# Nanobody mutants against a bacterial PIN-domain protein

Target, a putative nucleic acid-binding protein with a PIN domain: MKIVSNTGPIIALAKIGKLGLLKEIAPEVLIPLTIYRELFAKVGRESQVIDQALADFMRVTEVKEIDPVITIAIAGLDEGEKQAIALASTFSEELVLLLDDRAGRRVAQKLGFSTTGSIGVLLRLKEKGAIENVGLLLSEMRDRGYWLDDKVIEVAKRLAGEND

Starting nanobody (numbered sequentially, as is the target): QVQLQESGGGLVQAGGSLRLSCAASGNILIYYIMGWYRQAPGKEREFVASITRNGYTDYADSVKGRFTISRDNAKNTVYLQMNSLKPEDTAVYYCAVEELNDDPLPTVEEYWGQGTQVTVSS

Folding the sequences together gives this model.
Amino acid sequence: MKIVSNTGPIIALAKIGKLGLLKEIAPEVLIPLTIYRELFAKVGRESQVIDQALADFMRVTEVKEIDPVITIAIAGLDEGEKQAIALASTFSEELVLLLDDRAGRRVAQKLGFSTTGSIGVLLRLKEKGAIENVGLLLSEMRDRGYWLDDKVIEVAKRLAGEND
Amino acid sequence: QVQLQESGGGLVQAGGSLRLSCAASGNILIYYIMGWYRQAPGKEREFVASITRNGYTDYADSVKGRFTISRDNAKNTVYLQMNSLKPEDTAVYYCAVEELNDDPLPTVEEYWGQGTQVTVSS
């Protein structure tokens, strides 16, 4: 199974020191060249963690020719989302699109792709025993500027089987 | 996009039992909680019980030990077994799904059934 990701989830996981755990979900994480350029432009403390992932389980992959049906369906999305969905459309094997935008996820779902986001990654990691406390990590994400409604955190904690 | 169909309500004497069912149809989501809420006349809707796809359950204090929530993942159906019913359990019971959407602005989307009446007589 492969993951194809845009920028937001990569940065979010890197900021809480959990980007390396993506390999517990999938042995290979692919990013389009456009997404790689966005990560490079946003260099900060997380750059070392991102570089380590690129040397291990993350791959920069060039988007090839795609089906015109795909091109039409993604036309209204931002470039990062277009490139992520376009890249995913070139594979025949099972994959998950890791997208942090509702519009991109809706288009991907209409096209038949499985999708998730940063919180969904944390929930999956908890299920695999790779992390112990989703609620704590979500609080840490909010402390670092990620906007999270209290109801979202409450529901995520319940999904993770956490009382606190 | 998710449709919920409740069944199993009715009239029962105090001390009796009922089993509510809720079948979910439509596009099934990965990150969701199914549960039951109730609303008595003149009161606000209140939480009764919930269950996640992994089987984590939660109960309101007023029903602990008397009600049991369960699910059949193959049928996307949740059940509420209600034992030792009391007149204060009289309410319209609503099936609900709370879906976590974790877009850049993560939200919780709620889907509700039409409700089923439970009446517990003295």

All structures and outcomes here are computed rather than measured.

## Mutant 1

Q: Could Y32I/L100E/D103E cost the binder some of its grip on the target?

A: Yes, the predicted grip loosens greatly, and no reliable pose emerges. In the starting design, CDR1 Tyr32 only grazes target Leu159, CDR3 Leu100 rests against target Ile119, Val152 and Leu159, and Asp103 hydrogen-bonds to the backbone of target Arg102. Burying glutamate among hydrophobic residues is a plausible culprit, though three mutations share the blame. The starting design remains the incumbent, the best so far.

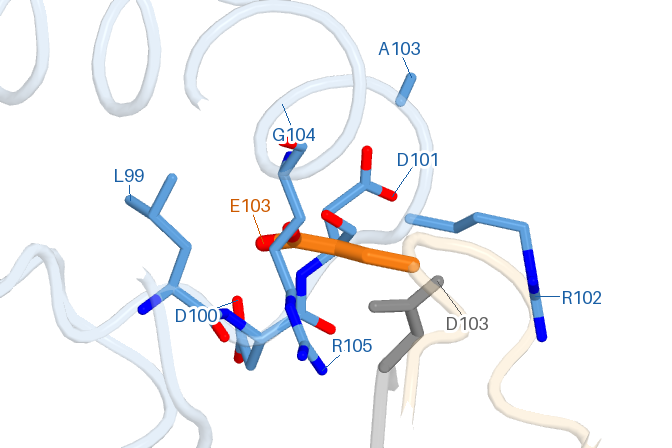
D103E laid onto the earlier pose near target Asp101, Arg102 and Arg105, with the old side chain gray, the new one orange and target residues blue. The close-ups each come from a single predicted structure, whose polar contacts are dashed; a bond that most other predictions lack is treated as absent in the text.

## Mutant 2

Q: What's the likely effect of L100R/D102L?

A: Likely a large loss in binding, with no trustworthy pose. Arginine brings charge to Leu100's hydrophobic site, while leucine removes the carboxylate with which binder Asp102 engages target Arg105 and the Ile119 backbone. Either could be responsible. The incumbent stays.

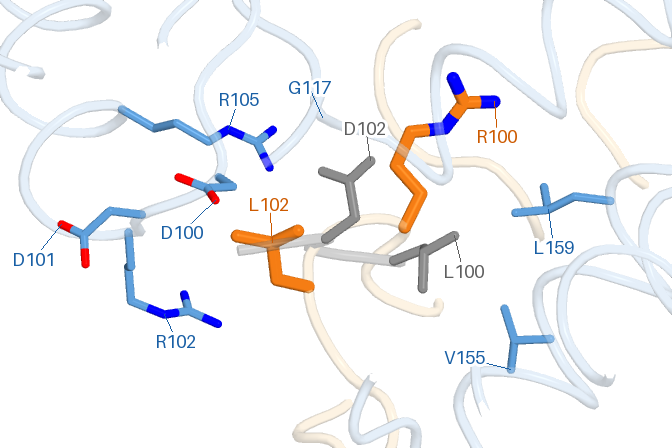
L100R/D102L laid onto the earlier pose near target Arg105, Gly117, Val155 and Leu159.

## Mutant 3

Q: If we swap in L105I, does the binder hold onto the target any differently?

A: Yes, it is predicted to hold on better. CDR3 Leu105 has no consistent contact, whereas isoleucine settles against target Trp147. This hydrophobic contact apparently outweighs a lost salt bridge between binder Arg53 and target Glu127. L105I joins the incumbent.

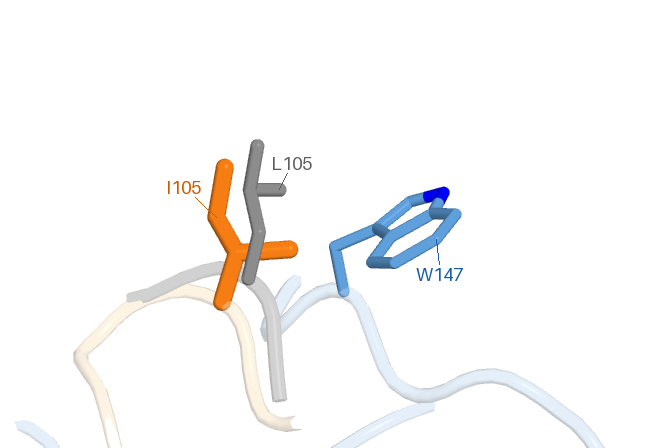
L105I beside target Trp147.

## Mutant 4

Q: Before I order N101I, does it hurt binding?

A: No, it is predicted to help. In CDR3, Asn101 brushes target Arg105 and isoleucine brushes target Arg102, contacts too faint to explain the gain. N101I is carried forward.

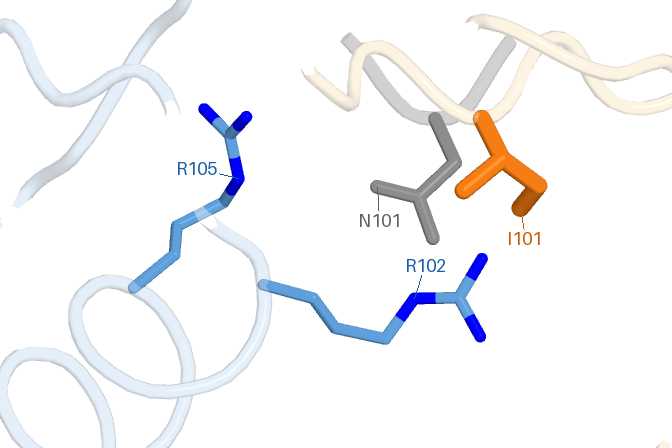
N101I near target Arg102 and Arg105.

## Mutant 5

Q: Could N54D/P104E cost the binder some grip?

A: No, the modelled grip tightens greatly. CDR2 position 54 gives up a hydrogen bond to target Glu127 and only skims target Leu159. CDR3 Pro104 lies against target Asp100 and Asp101; glutamate adds a backbone-to-backbone hydrogen bond with Asp100, despite their like charges. Proline has no backbone NH to donate, so replacing it may be what helps, but neither mutation is isolated. Both are kept.

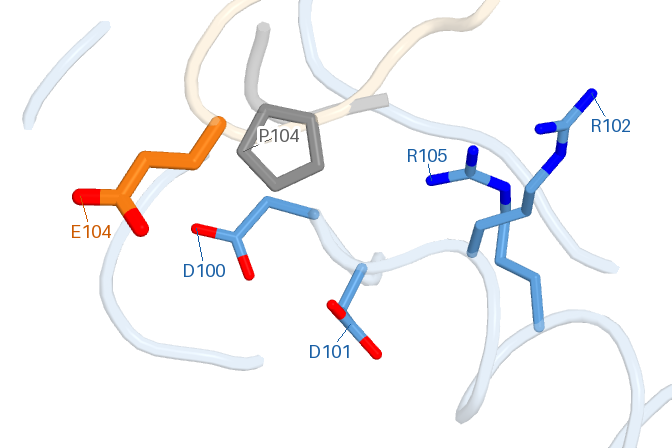
P104E near target Asp100, Asp101, Arg102 and Arg105.

## Mutant 6

Q: What's the likely effect of Y31S/E104S/Y111L?

A: Likely a loss in binding. CDR1 Tyr31 hydrogen-bonds to target Thr116 and covers Gly120 and Leu123, whereas serine merely grazes target Leu159. Binder Ser104 keeps the backbone bond, and CDR3 position 111 has no lasting contact either way. Lost packing at 31 seems the likeliest cause. The incumbent stays.

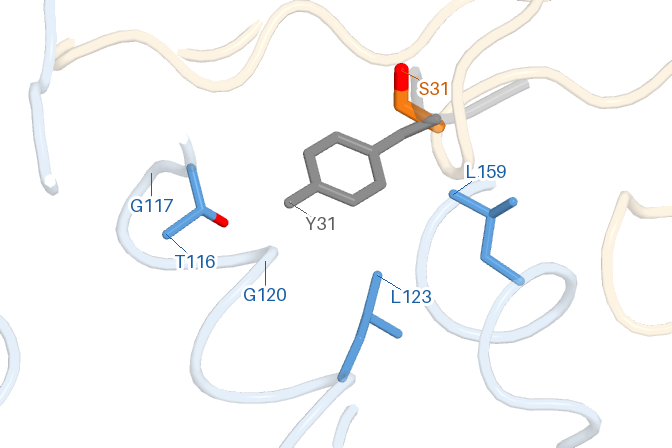
Y31S near target Thr116, Gly120, Leu123 and Leu159.

## Mutant 7

Q: With T52F, does the binder hold on any differently?

A: Yes, its predicted hold is far weaker. CDR2 Thr52 fits against target Leu159, while phenylalanine meets target Arg158 instead. Binder Ile33, Tyr56 and Asp103 lose contacts with target Val155, Ala160 and Arg105 respectively, suggesting that the bulky ring displaces the binder. T52F is dropped.

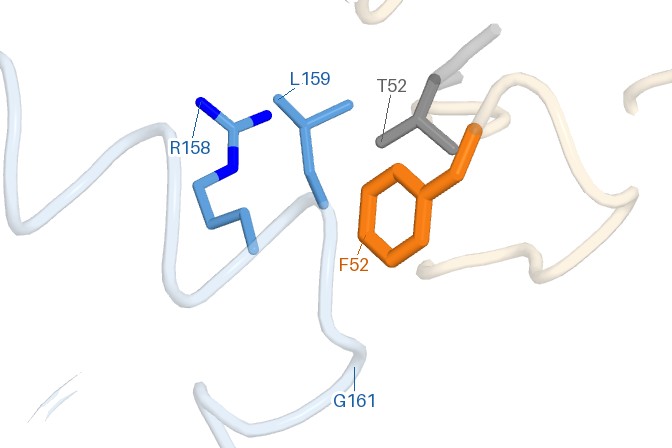
T52F near target Arg158, Leu159 and Gly161.

## Mutant 8

Q: Before I order T52F/E109Q/E110D, does it hurt binding?

A: Yes, predicted binding suffers badly, leaving no dependable pose. In CDR3, glutamine cannot keep Glu109's salt bridge to target Arg102, and aspartate shortens Glu110, which only just reaches target Lys151. T52F is already damaging alone, so these two cannot be judged. The incumbent stays.

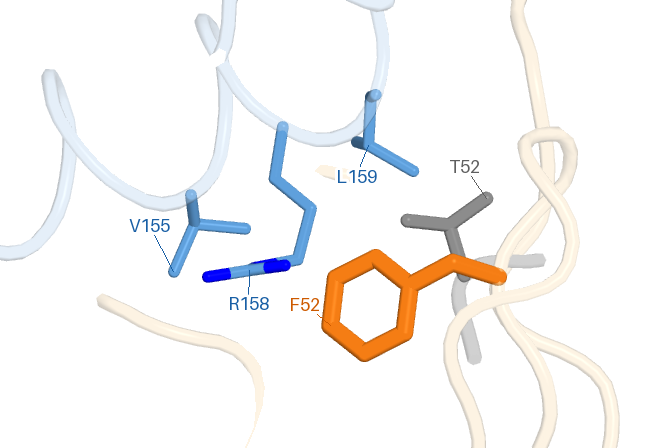
T52F near target Val155, Arg158 and Leu159.

## Mutant 9

Q: Could L100Y cost the binder some grip?

A: Yes, the predicted grip loosens sharply, and the pose becomes uncertain. Binder Leu100 nestles against target Ile119 and Leu159, a site that probably cannot accommodate a large ring with a polar tip. Leucine stays.

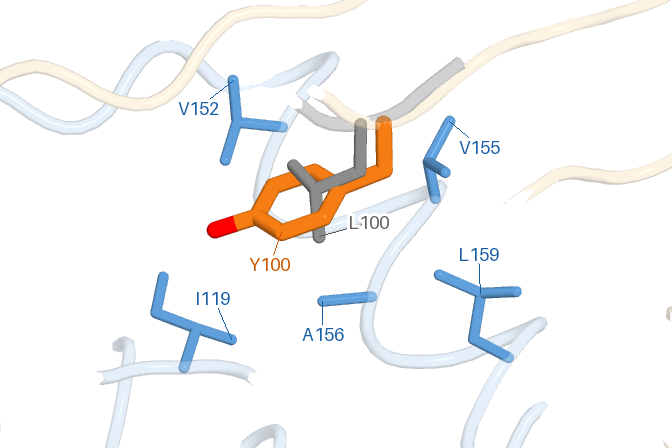
L100Y among target Ile119, Val152, Val155, Ala156 and Leu159.

## Mutant 10

Q: What's the likely effect of I101N?

A: Likely no real change. Both binder side chains lie against target Arg102. Isoleucine's earlier advantage does not show in this background, so it appears dispensable, though the incumbent retains it.

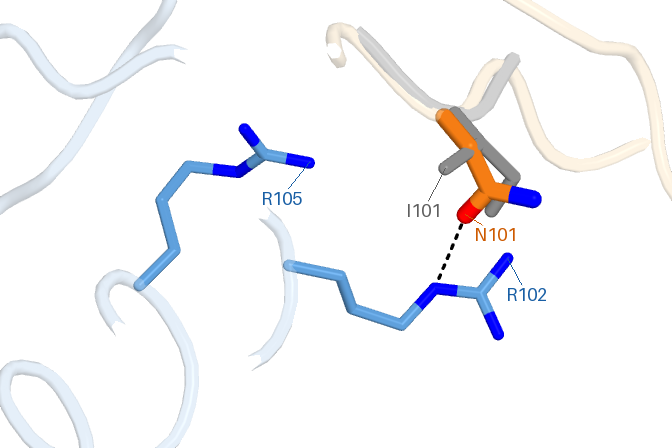
I101N near target Arg102 and Arg105.

## Mutant 11

Q: With D103G, does the binder hold on any differently?

A: Yes, it is expected to hold less well. Binder Asp103 rests on target Asp101 and Arg102, hydrogen-bonds to the latter's backbone and forms a salt bridge with target Arg105. Glycine keeps only glancing contacts with target Asp100 and Arg105, and may also loosen the loop. Aspartate stays.

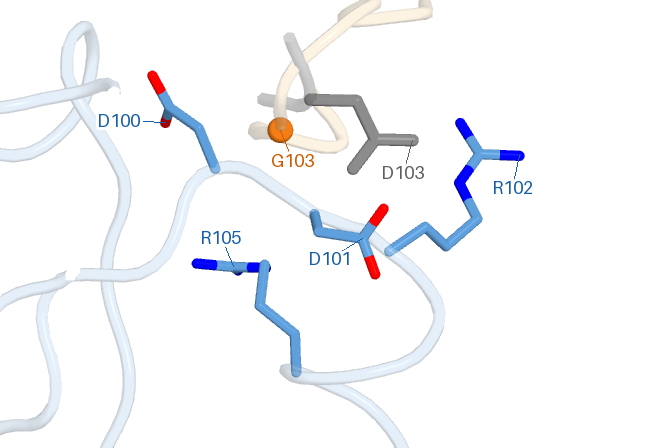
D103G near target Asp100, Asp101, Arg102 and Arg105.

## Mutant 12

Q: Before I order E99D/P106W, does it hurt binding?

A: Yes, computed binding suffers greatly. CDR3 position 99 makes no stable contact either way. Binder Pro106 sits against target Ile119, Leu148 and Val152; tryptophan keeps these, reaches Leu138 and Met141, and hydrogen-bonds to Ser118. However, binder Asp102 loses its bond to the target Gly120 backbone, and Glu104 no longer packs against target Asp100. The larger ring may distort the loop, although E99D could contribute. Neither is kept.

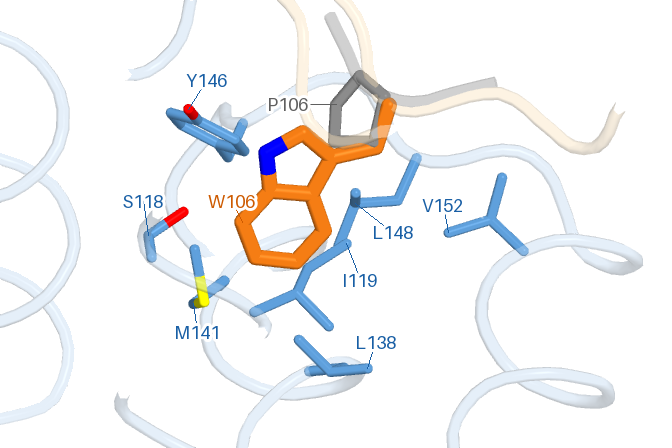
P106W among target Ser118, Ile119, Leu138, Met141, Leu148 and Val152.

## Mutant 13

Q: Could E104H cost the binder some grip?

A: No, the predicted grip stays about the same. Histidine preserves the packing and backbone bond with target Asp100. Removing the like charge brings no evident gain, suggesting that the backbone matters most here. Glutamate stays.

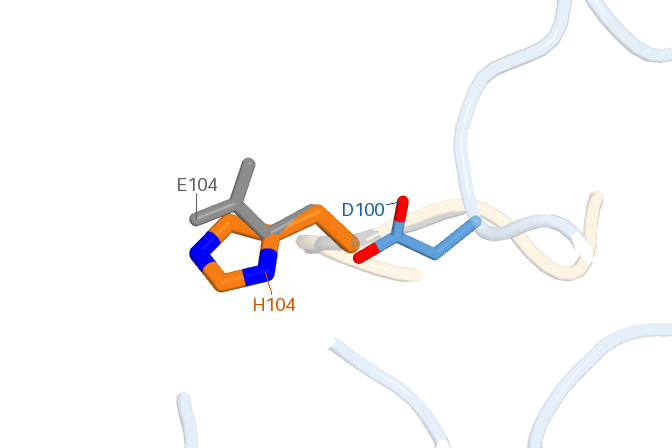
E104H beside target Asp100.

## Mutant 14

Q: What's the likely effect of L100N/E104G?

A: Likely a large loss in binding, without a credible pose. Asparagine puts a polar amide where binder Leu100 meets target Ile119 and Leu159, and glycine may make the backbone facing target Asp100 too flexible. The effects cannot be separated. The incumbent stays.

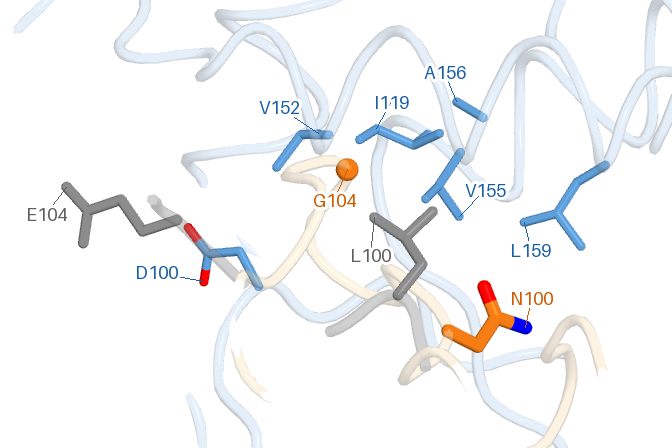
L100N/E104G laid onto the earlier pose near target Asp100, Ile119 and Leu159.

## Mutant 15

Q: With T52K, does the binder hold on any differently?

A: Yes, its predicted hold is much poorer, and no convincing pose remains. Lysine, like phenylalanine, is much larger than threonine and probably does not fit against target Leu159. Its charge may also be unwelcome near target Arg158. Threonine stays.

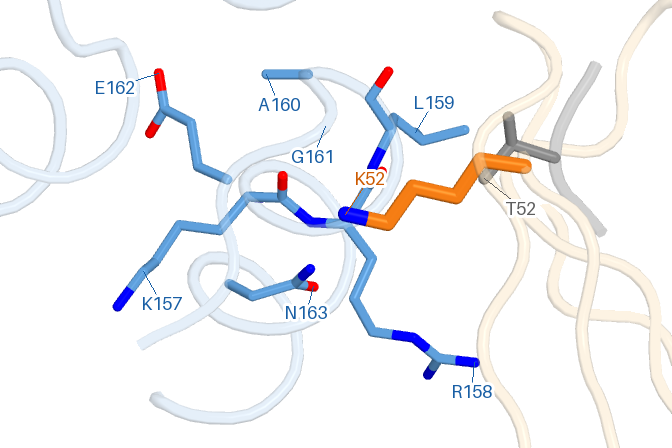
T52K laid onto the earlier pose near target Lys157, Arg158 and Leu159.

## Mutant 16

Q: Before I order E104H/T107L/E109Y, does it hurt binding?

A: Yes, predicted binding suffers severely, with no reliable pose. E104H is neutral alone, which points toward the other mutations. Leucine enlarges CDR3 Thr107, which grazes target Val152, and tyrosine removes Glu109's salt bridge to target Arg102. The incumbent stays.

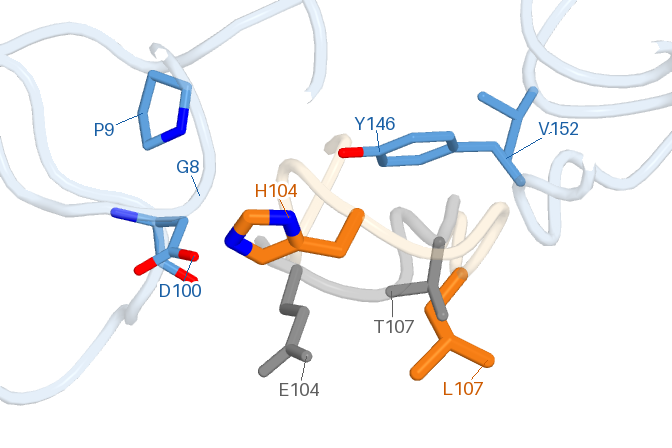
E104H/T107L laid onto the earlier pose near target Asp100, Tyr146 and Val152.

## Mutant 17

Q: Could N27D/Y31L/E104K cost the binder some grip?

A: No, the modelled grip tightens. In CDR1, Asp27 turns a faint contact with target Arg106 into a salt bridge. Leu31 gives up tyrosine's contacts with target Thr116 and Gly120 but, unlike serine, still covers Leu123. Binder Lys104 keeps the backbone bond to target Asp100 without the like charge, and Leu100 gains packing on target Val155 and Ala156. The credit cannot be divided, and all three mutations join the incumbent.

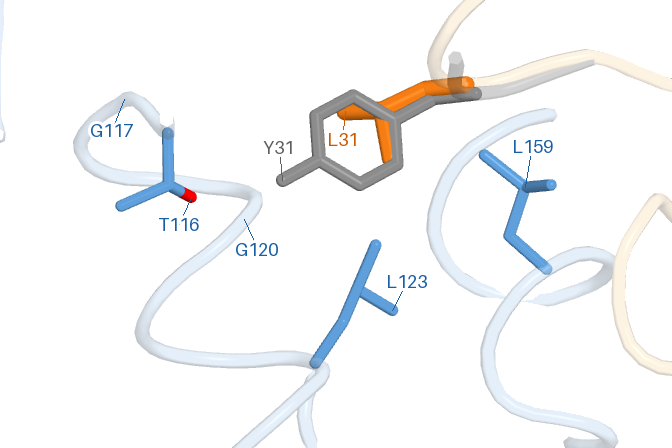
Y31L near target Thr116, Gly120 and Leu123.

## Mutant 18

Q: What's the likely effect of D102L?

A: Likely a large loss in binding. Binder Asp102 hydrogen-bonds to the backbone of target Gly117, Ser118, Ile119 and Gly120, apparently capping the start of a helix. Leucine packs there and retains the backbone bond to target Arg105, but cannot supply that cap. The salt bridges of binder Asp27 and Asp103 also vanish, and new ones from Lys104 to target Asp78 and Asp101 do not compensate. Aspartate stays.

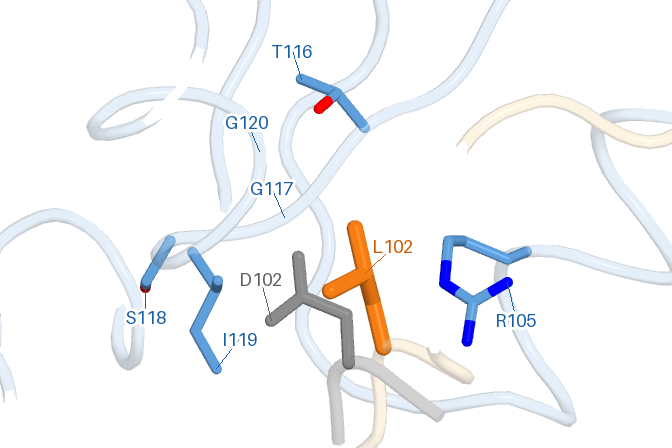
D102L near target Arg105, Gly117, Ser118, Ile119 and Gly120.

## What this target wants

Mutant 17 is the best overall. It carries N27D/Y31L/N54D/N101I/P104K/L105I and is predicted to bind far better than the starting design, with a confidently modelled interface.

Final sequence: QVQLQESGGGLVQAGGSLRLSCAASGDILILYIMGWYRQAPGKEREFVASITRDGYTDYADSVKGRFTISRDNAKNTVYLQMNSLKPEDTAVYYCAVEELIDDKIPTVEEYWGQGTQVTVSS

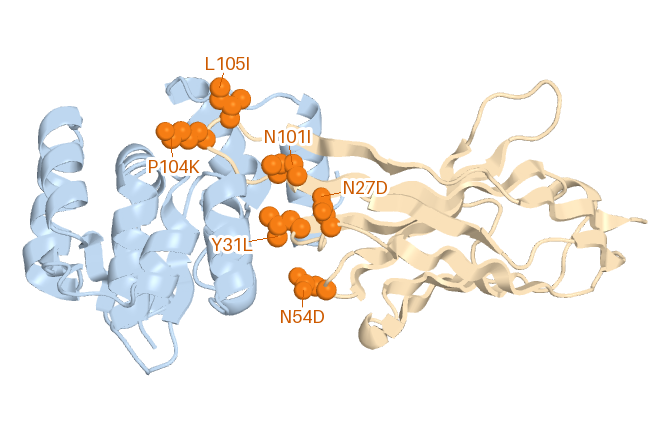
The final complex, with the target pale blue, the binder pale orange and side chains that differ from the start as orange spheres.

The predictions favor an interface carried mainly by CDR3. Binder Leu100 and Pro106 supply compact hydrophobic side chains for the patch around target Ile119, Val152 and Leu159, with Ile105 against target Trp147. Binder Asp102 supplies a carboxylate for the target backbone from Gly117 to Gly120, and Asp103 pairs with target Arg105. Position 104 accepts glutamate, histidine or lysine, apparently because it bonds to target Asp100 through its backbone, while position 101 looks tolerant.

Outside CDR3, the models favor a small Thr52 against target Leu159 and enough bulk at binder position 31 to cover target Leu123. Acidic binder residues Asp27, Glu98, Glu109 and Glu110 meet the target's arginines and Lys151, though none is tested alone.

The predictions argue against large residues at binder position 52, aromatic or polar replacements for Leu100, and loss of either aspartate at 102 or 103. Tryptophan at 106 is also suspect, despite its extra contacts.